Design review of a minibinder against a Streptomyces DUF4232 protein

The target is a DUF4232 domain-containing protein from Streptomyces antimycoticus, and the sequence used may be just one domain of it. The site comprises an exposed strand edge, a neighbouring strand with nonpolar side chains, and the adjoining loops.

Target sequence: MDYDGQQTARVVLKNTGTADCTMVGFPGLQLQTAHGDTWDLPRSHAKPKPVRLSEGERVGFDITLLASTHDDDRKFEPNQVVITPPNERRNLLLDWPYGGALLDQSGATHPGTYLGPVSAAE

Starting binder, 67 residues: MSKKERRKATEERLKARLNEMAGRSRMTLPLIVEFRQVIDGVEYAIVEEGSSISLWVLDDGRWVRLQ

Predicted structure:
Amino acid sequence: MDYDGQQTARVVLKNTGTADCTMVGFPGLQLQTAHGDTWDLPRSHAKPKPVRLSEGERVGFDITLLASTHDDDRKFEPNQVVITPPNERRNLLLDWPYGGALLDQSGATHPGTYLGPVSAAE
Amino acid sequence: MSKKERRKATEERLKARLNEMAGRSRMTLPLIVEFRQVIDGVEYAIVEEGSSISLWVLDDGRWVRLQ
């Protein structure tokens, strides 16, 4: 399902440890507001491929974002994000750096805000 | 507004956004996270490592720190 006005952001993870790892699939990604509301983003239908992540190497994934465009839209204003890399049980809690409100579709099955799989970063 | 003026305005807005970020990140994995975006054909990154947050621009094939 396509929406007008979606933007794409790319999140890149750089391995600063000494151990190699292989990442396959989608990250977990939960948006959080300053008021404690949460939204776990759904996955796209893209097929993931394994990527290797040696020391100093990067992998990335896209987030497709659908901004709120009307004053009477239900809005979700992310403040922080929890990212769980594929095949990892521990997560990263990070400040959300992209400004603005998203259209609040947290209850929708096919929202215009969603995740792509991990892929090689250039 | 000229292209140069728009770019300066974008960078000031991104710097202001960086200053609003609380720096309350919790990283239990050995990773640097780069939040990239393209605005008016220019690629920027907000980079989080531990509690450190920085702003970068891709200029002529090289990442340059803005803040």

All structures and outcomes here are computed, and none rests on a binding measurement. The binder's first strand pairs with target R10, V12 and K14, while its first helix and second strand lie against target P97. Each mutant is made from the best design so far, the incumbent, and compared with it. Swaps are always in the binder.

L31→V/E34→N changes the first strand, where L31 touches target L92 and E34 forms a salt bridge with target R58. The pair is predicted to destabilize the complex greatly. No reliable binding pose emerges, so the lost bulk and lost charge cannot be weighed separately.

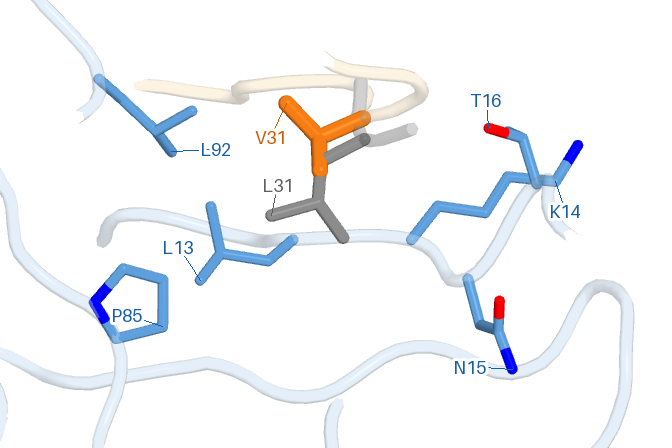
L31→V near target L13, T16 and L92, with the old side chain gray, the new one orange and target residues blue. Each close-up shows one of several predicted models, with close polar atoms joined by dashes; the text counts only contacts that most of the models share.

In R26→Q/F35→W, the loop arginine rests on target L93, and the phenylalanine sits among target V11, V81, I83, L94, P97 and Y98. This mutant is predicted to destabilize the complex. Tryptophan keeps those neighbours and adds target W96, but Q26 retains only its backbone bond to L93, and the binder loop loses backbone bonds to target D95. Either swap could be responsible.

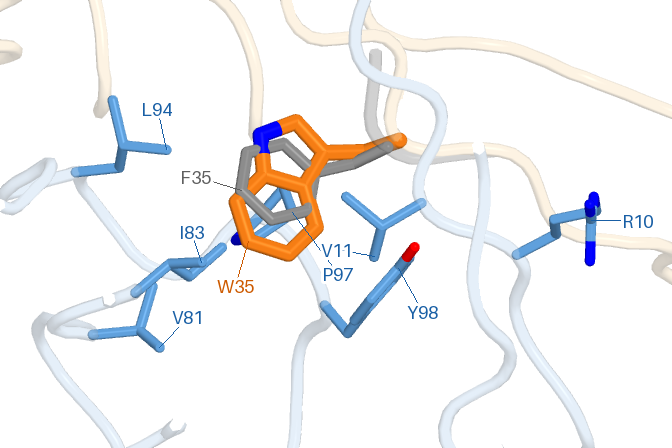
F35→W with target V11, V81, I83, L94, P97 and Y98.

L31→F/I32→L replaces the leucine against target L92 and the isoleucine against target K14 and T16. Together they are predicted to stabilize the complex, and the mutant becomes the incumbent. F31 reaches target L13, K14, N15, M23 and L53, while L32 keeps the strand pairing with K14. The ring plausibly fills a largely nonpolar recess, though neither swap is tested alone.

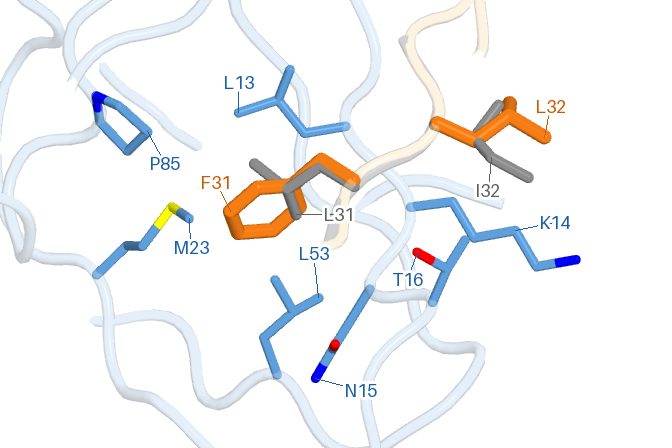
L31→F/I32→L with target L13, K14, N15, T16, M23 and L53.

F31→M/F35→G removes that ring along with the one lying between target V11 and Y98. A large destabilization is predicted, with no dependable pose. Lost nonpolar packing is a likely cause, and glycine may also loosen the strand.

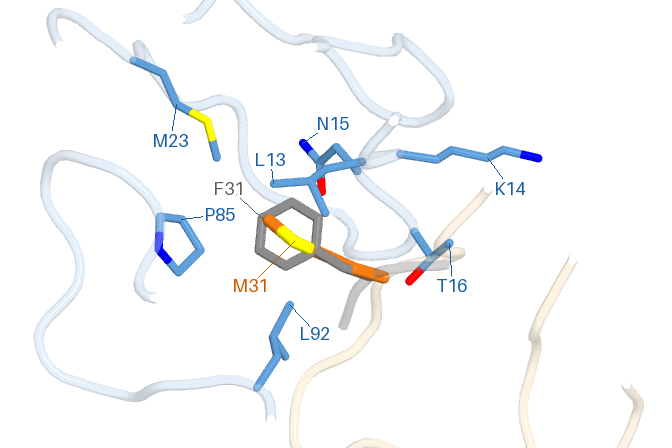
F31→M beside target L13, N15, M23 and L92.

L29→I/F31→H alters a loop leucine that contacts target P85, R90 and L92, plus the ring beside target L13 and M23. The complex is predicted to be far less stable, and the binder cannot be placed with confidence. Polar histidine may suit the recess poorly, or isoleucine's branching may disturb the loop.

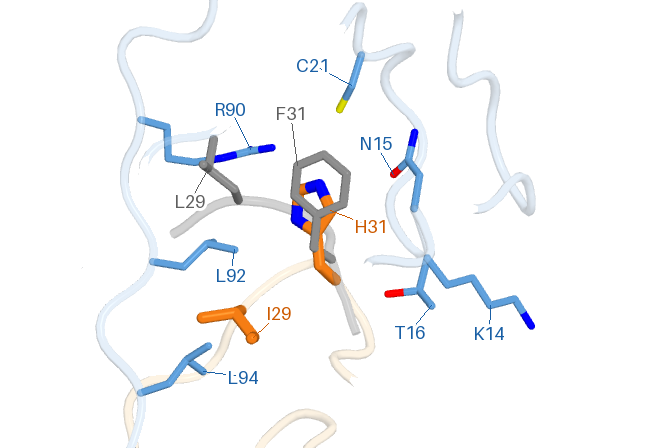
L29→I/F31→H near target N15, T16, R90 and L92.

P30→N changes the loop residue just before the first strand, where proline hydrogen-bonds through its backbone to target T16 and touches G17. The swap is predicted to stabilize the complex and joins F31 and L32 in the incumbent. Asparagine makes the same contacts, so these do not explain the gain, though a freer backbone might. Elsewhere, binder R13 and R17 gain salt bridges to target D2, and binder A22 and G23 release target D95.

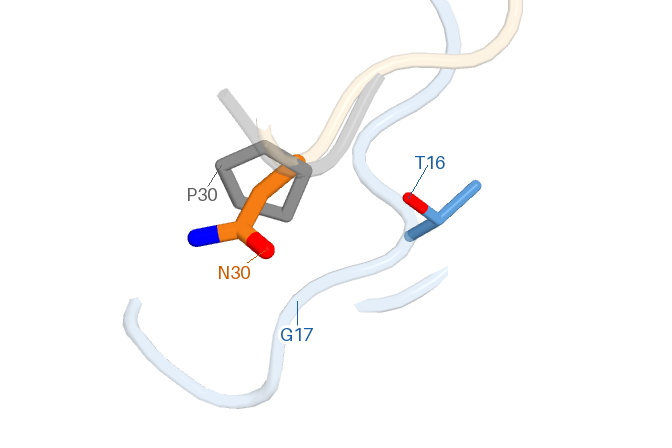
P30→N next to target T16 and G17.

E34→I replaces the glutamate that lies on target V12 and pairs with target R58. On its own, it is predicted to destabilize the complex severely. Isoleucine preserves the backbone pairing and the V12 contact, which points to the missing salt bridge. The acid may also offset repulsion between binder R36 and target R58.

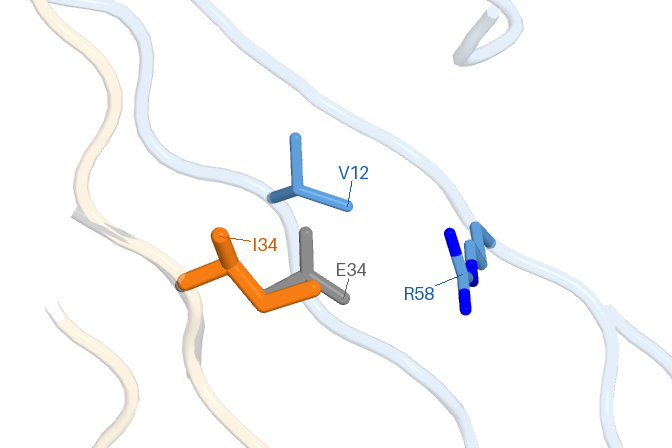
E34→I with target V12 and R58.

E34→T/E48→D changes the same glutamate and another on the second strand, which lies against target L94 and D95 and hydrogen-bonds to the D95 backbone. The prediction is a much less stable complex. Threonine loses both the R58 bridge and the V12 packing, while aspartate only grazes L94. Both losses may contribute.

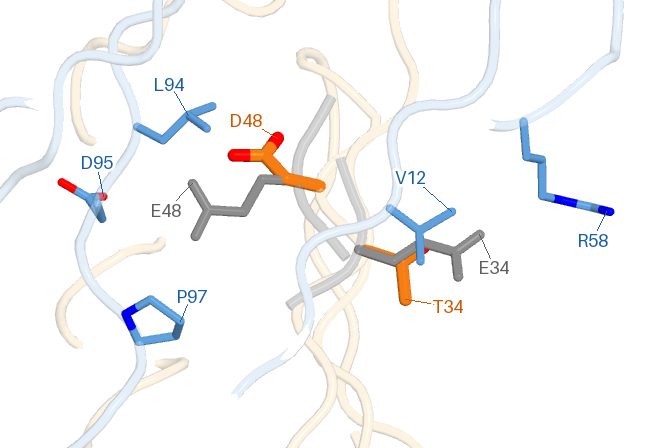
E34→T/E48→D with target V12, R58, L94 and D95.

R36→H replaces an arginine that touches target V12, sits near R58, and bonds through its backbone to target R10 and Y98. Predicted stability is essentially unchanged, and the incumbent stays. Histidine keeps the backbone bonds and leans on R10, suggesting that the main chain matters most here. The bridges to target D2 vanish without a net penalty, casting doubt on their importance.

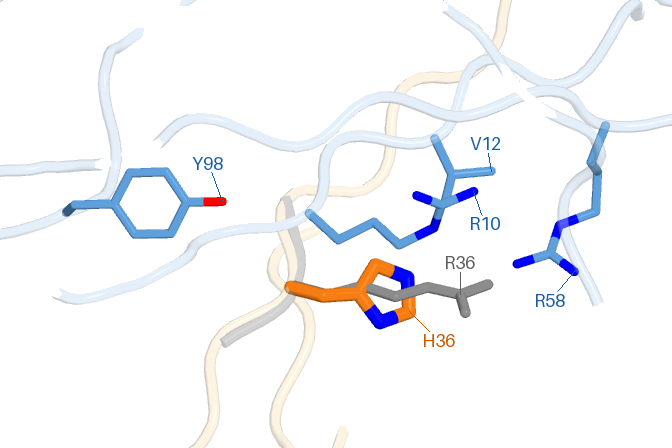
R36→H among target R10, V12, R58 and Y98.

Q37→E/E48→H swaps a glutamine resting on target Y98 and the glutamate bonded to the target D95 backbone. These are predicted to destabilize the complex sharply. E37 still touches Y98, whereas H48 keeps only the L94 contact. Removing the like charge near D95 evidently does not make up for the lost bond, the new charge at 37, or both.

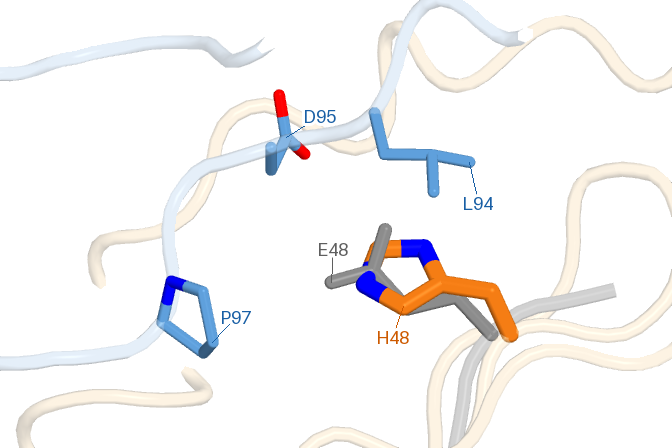
E48→H beside target L94, D95 and P97.

F31→L/F35→I puts aliphatic residues in place of both rings, the first now against target L13, N15, M23 and L92, the second in the patch around target V81 and L94. A large loss of stability is predicted. L31 no longer reaches N15 or M23, and I35 contacts only Y98. Nonpolar character alone seems insufficient for at least one of these positions.

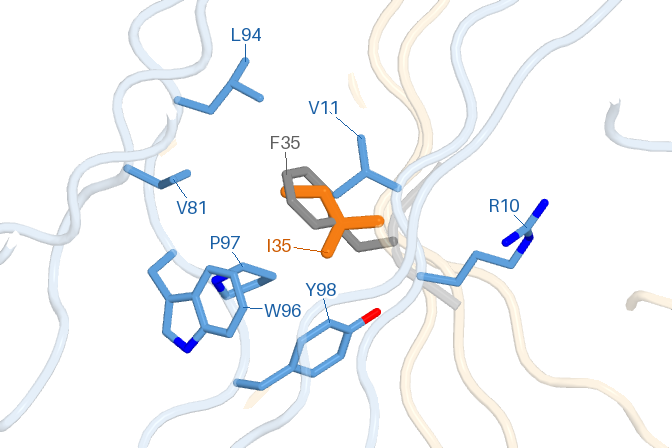
F35→I with target V11, V81, L94, P97 and Y98.

I46→A trims a second-strand side chain that rests on target P97. It is predicted to destabilize the complex substantially. Alanine still touches P97, so the contacts offer little explanation. The smaller residue may cover the proline less well or leave a gap in the binder's own core.

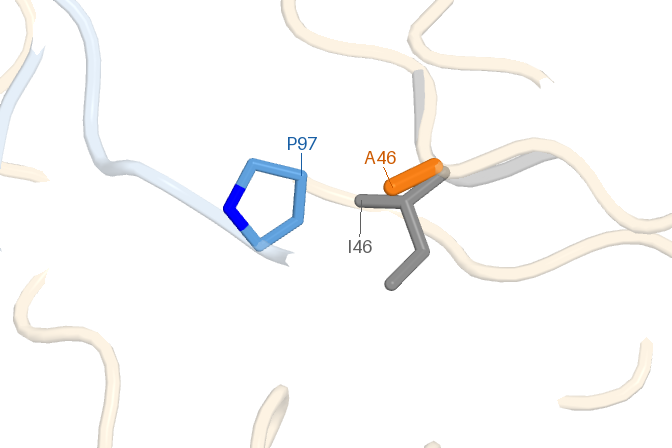
I46→A against target P97.

R13→N/V33→L changes a helix arginine paired with target D2 and a strand valine against target L13 and L94. The complex is predicted to become much less stable. N13 has no lasting target contact, while L33 adds target L92. Since the D2 bridges disappeared harmlessly with R36→H, crowding by leucine is the likelier, though unproven, cause.

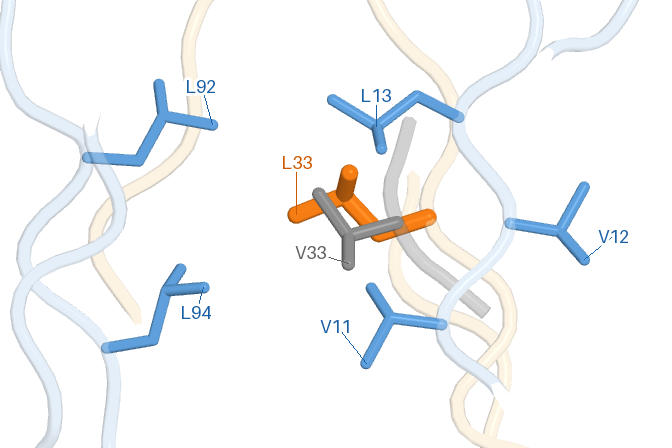
V33→L among target V11, L13, L92 and L94.

E48→D alone shortens the acid that lies along target L94 and bonds to the D95 backbone. This is predicted to destabilize the complex, though less than when combined with E34→T. Aspartate loses the hydrogen bond and scarcely reaches L94. With the charge preserved, length appears to be what counts.

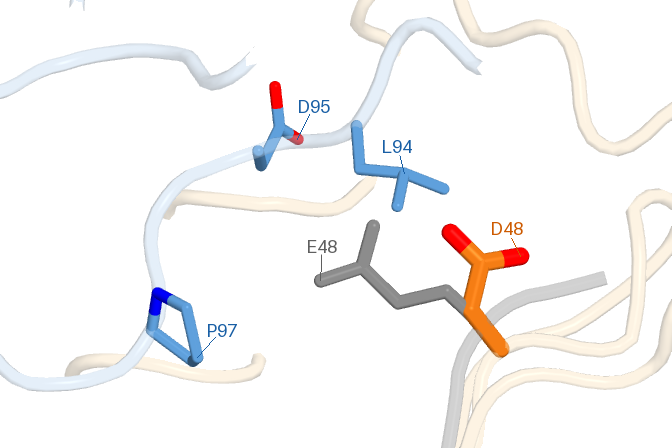
E48→D near target L94, D95 and P97.

F31→V/V38→Y exchanges the ring beside target L13 and M23 and a valine that just brushes target Q7. Marked destabilization is predicted. V31 packs against L13 alone, and Y38 finds no steady partner on the target. An underfilled recess is plausible, although tyrosine could also disturb the binder.

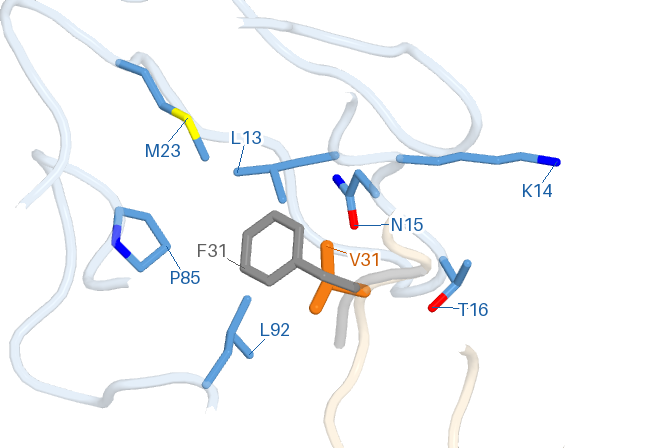
F31→V with target L13, N15, M23 and L92.

V38→A shrinks that same valine at the edge of the site, near target Q7. It is predicted to leave the complex about as stable as before, and is not carried forward. Alanine makes no persistent target contact, suggesting that valine's light touch adds little.

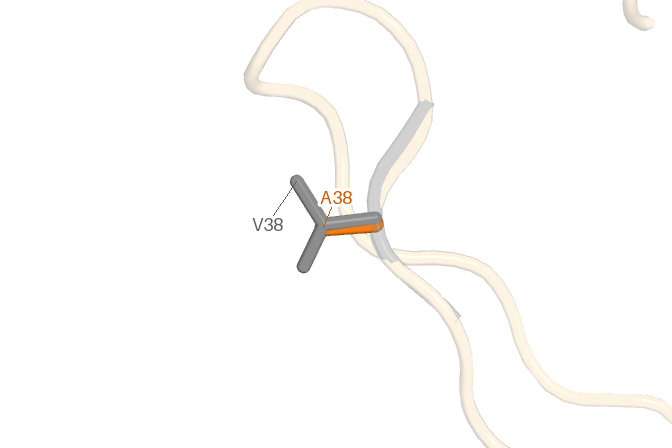
V38→A, with no target residue close enough to be drawn.

R17→H/V33→I changes a helix arginine that bridges to target D2 and lies across P97, Y98 and G99, along with the valine on target L13 and L94. The mutant is predicted to destabilize the complex heavily. H17 keeps only its contacts with P97, and I33 trades L13 for L92. Shorter reach from the helix or extra bulk on the strand could each account for it.

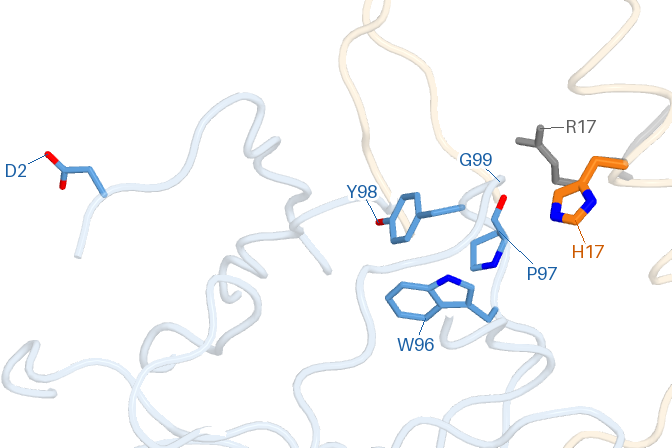
R17→H with target D2, P97, Y98 and G99.

R13→Y replaces the other arginine paired with target D2. No appreciable change in stability is predicted, so the incumbent stands. Tyrosine only skims target G99, and both D2 bridges go. They again look dispensable, which strengthens the suspicion against V33→L in the earlier pair.

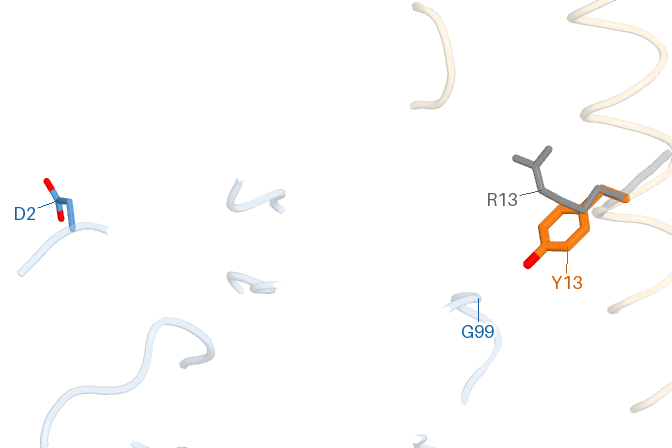
R13→Y near target D2 and G99.

The best design overall carries P30→N/L31→F/I32→L. It is predicted to form a far more stable complex than the starting binder, with a confidently modelled interface.

Final binder: MSKKERRKATEERLKARLNEMAGRSRMTLNFLVEFRQVIDGVEYAIVEEGSSISLWVLDDGRWVRLQ

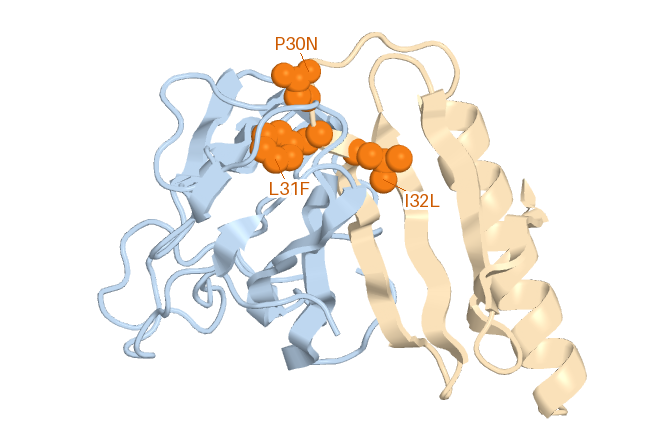
The whole final complex, with the target pale blue, the binder pale orange and the side chains that differ from the start as orange spheres.

The predictions favor a binder strand paired with target R10, V12 and K14, entered through asparagine rather than proline at binder position 30. They favor phenylalanine at 31, against target L13 and M23, and at 35, in the patch around target V81 and L94, with leucine at 32 and a compact valine at 33. That evidence comes from paired swaps, as does the case for keeping binder R17 over target P97 to G99.

Single swaps support glutamate at binder 34 to meet target R58, glutamate at 48 to reach the target D95 backbone, and isoleucine rather than alanine at 46, over target P97. Binder positions 13, 36 and 38 show some tolerance, and bridges to target D2 appear optional. The predictions argue against shrinking the rings or I46, enlarging V33, removing the charge at 34, or shortening the acid at 48.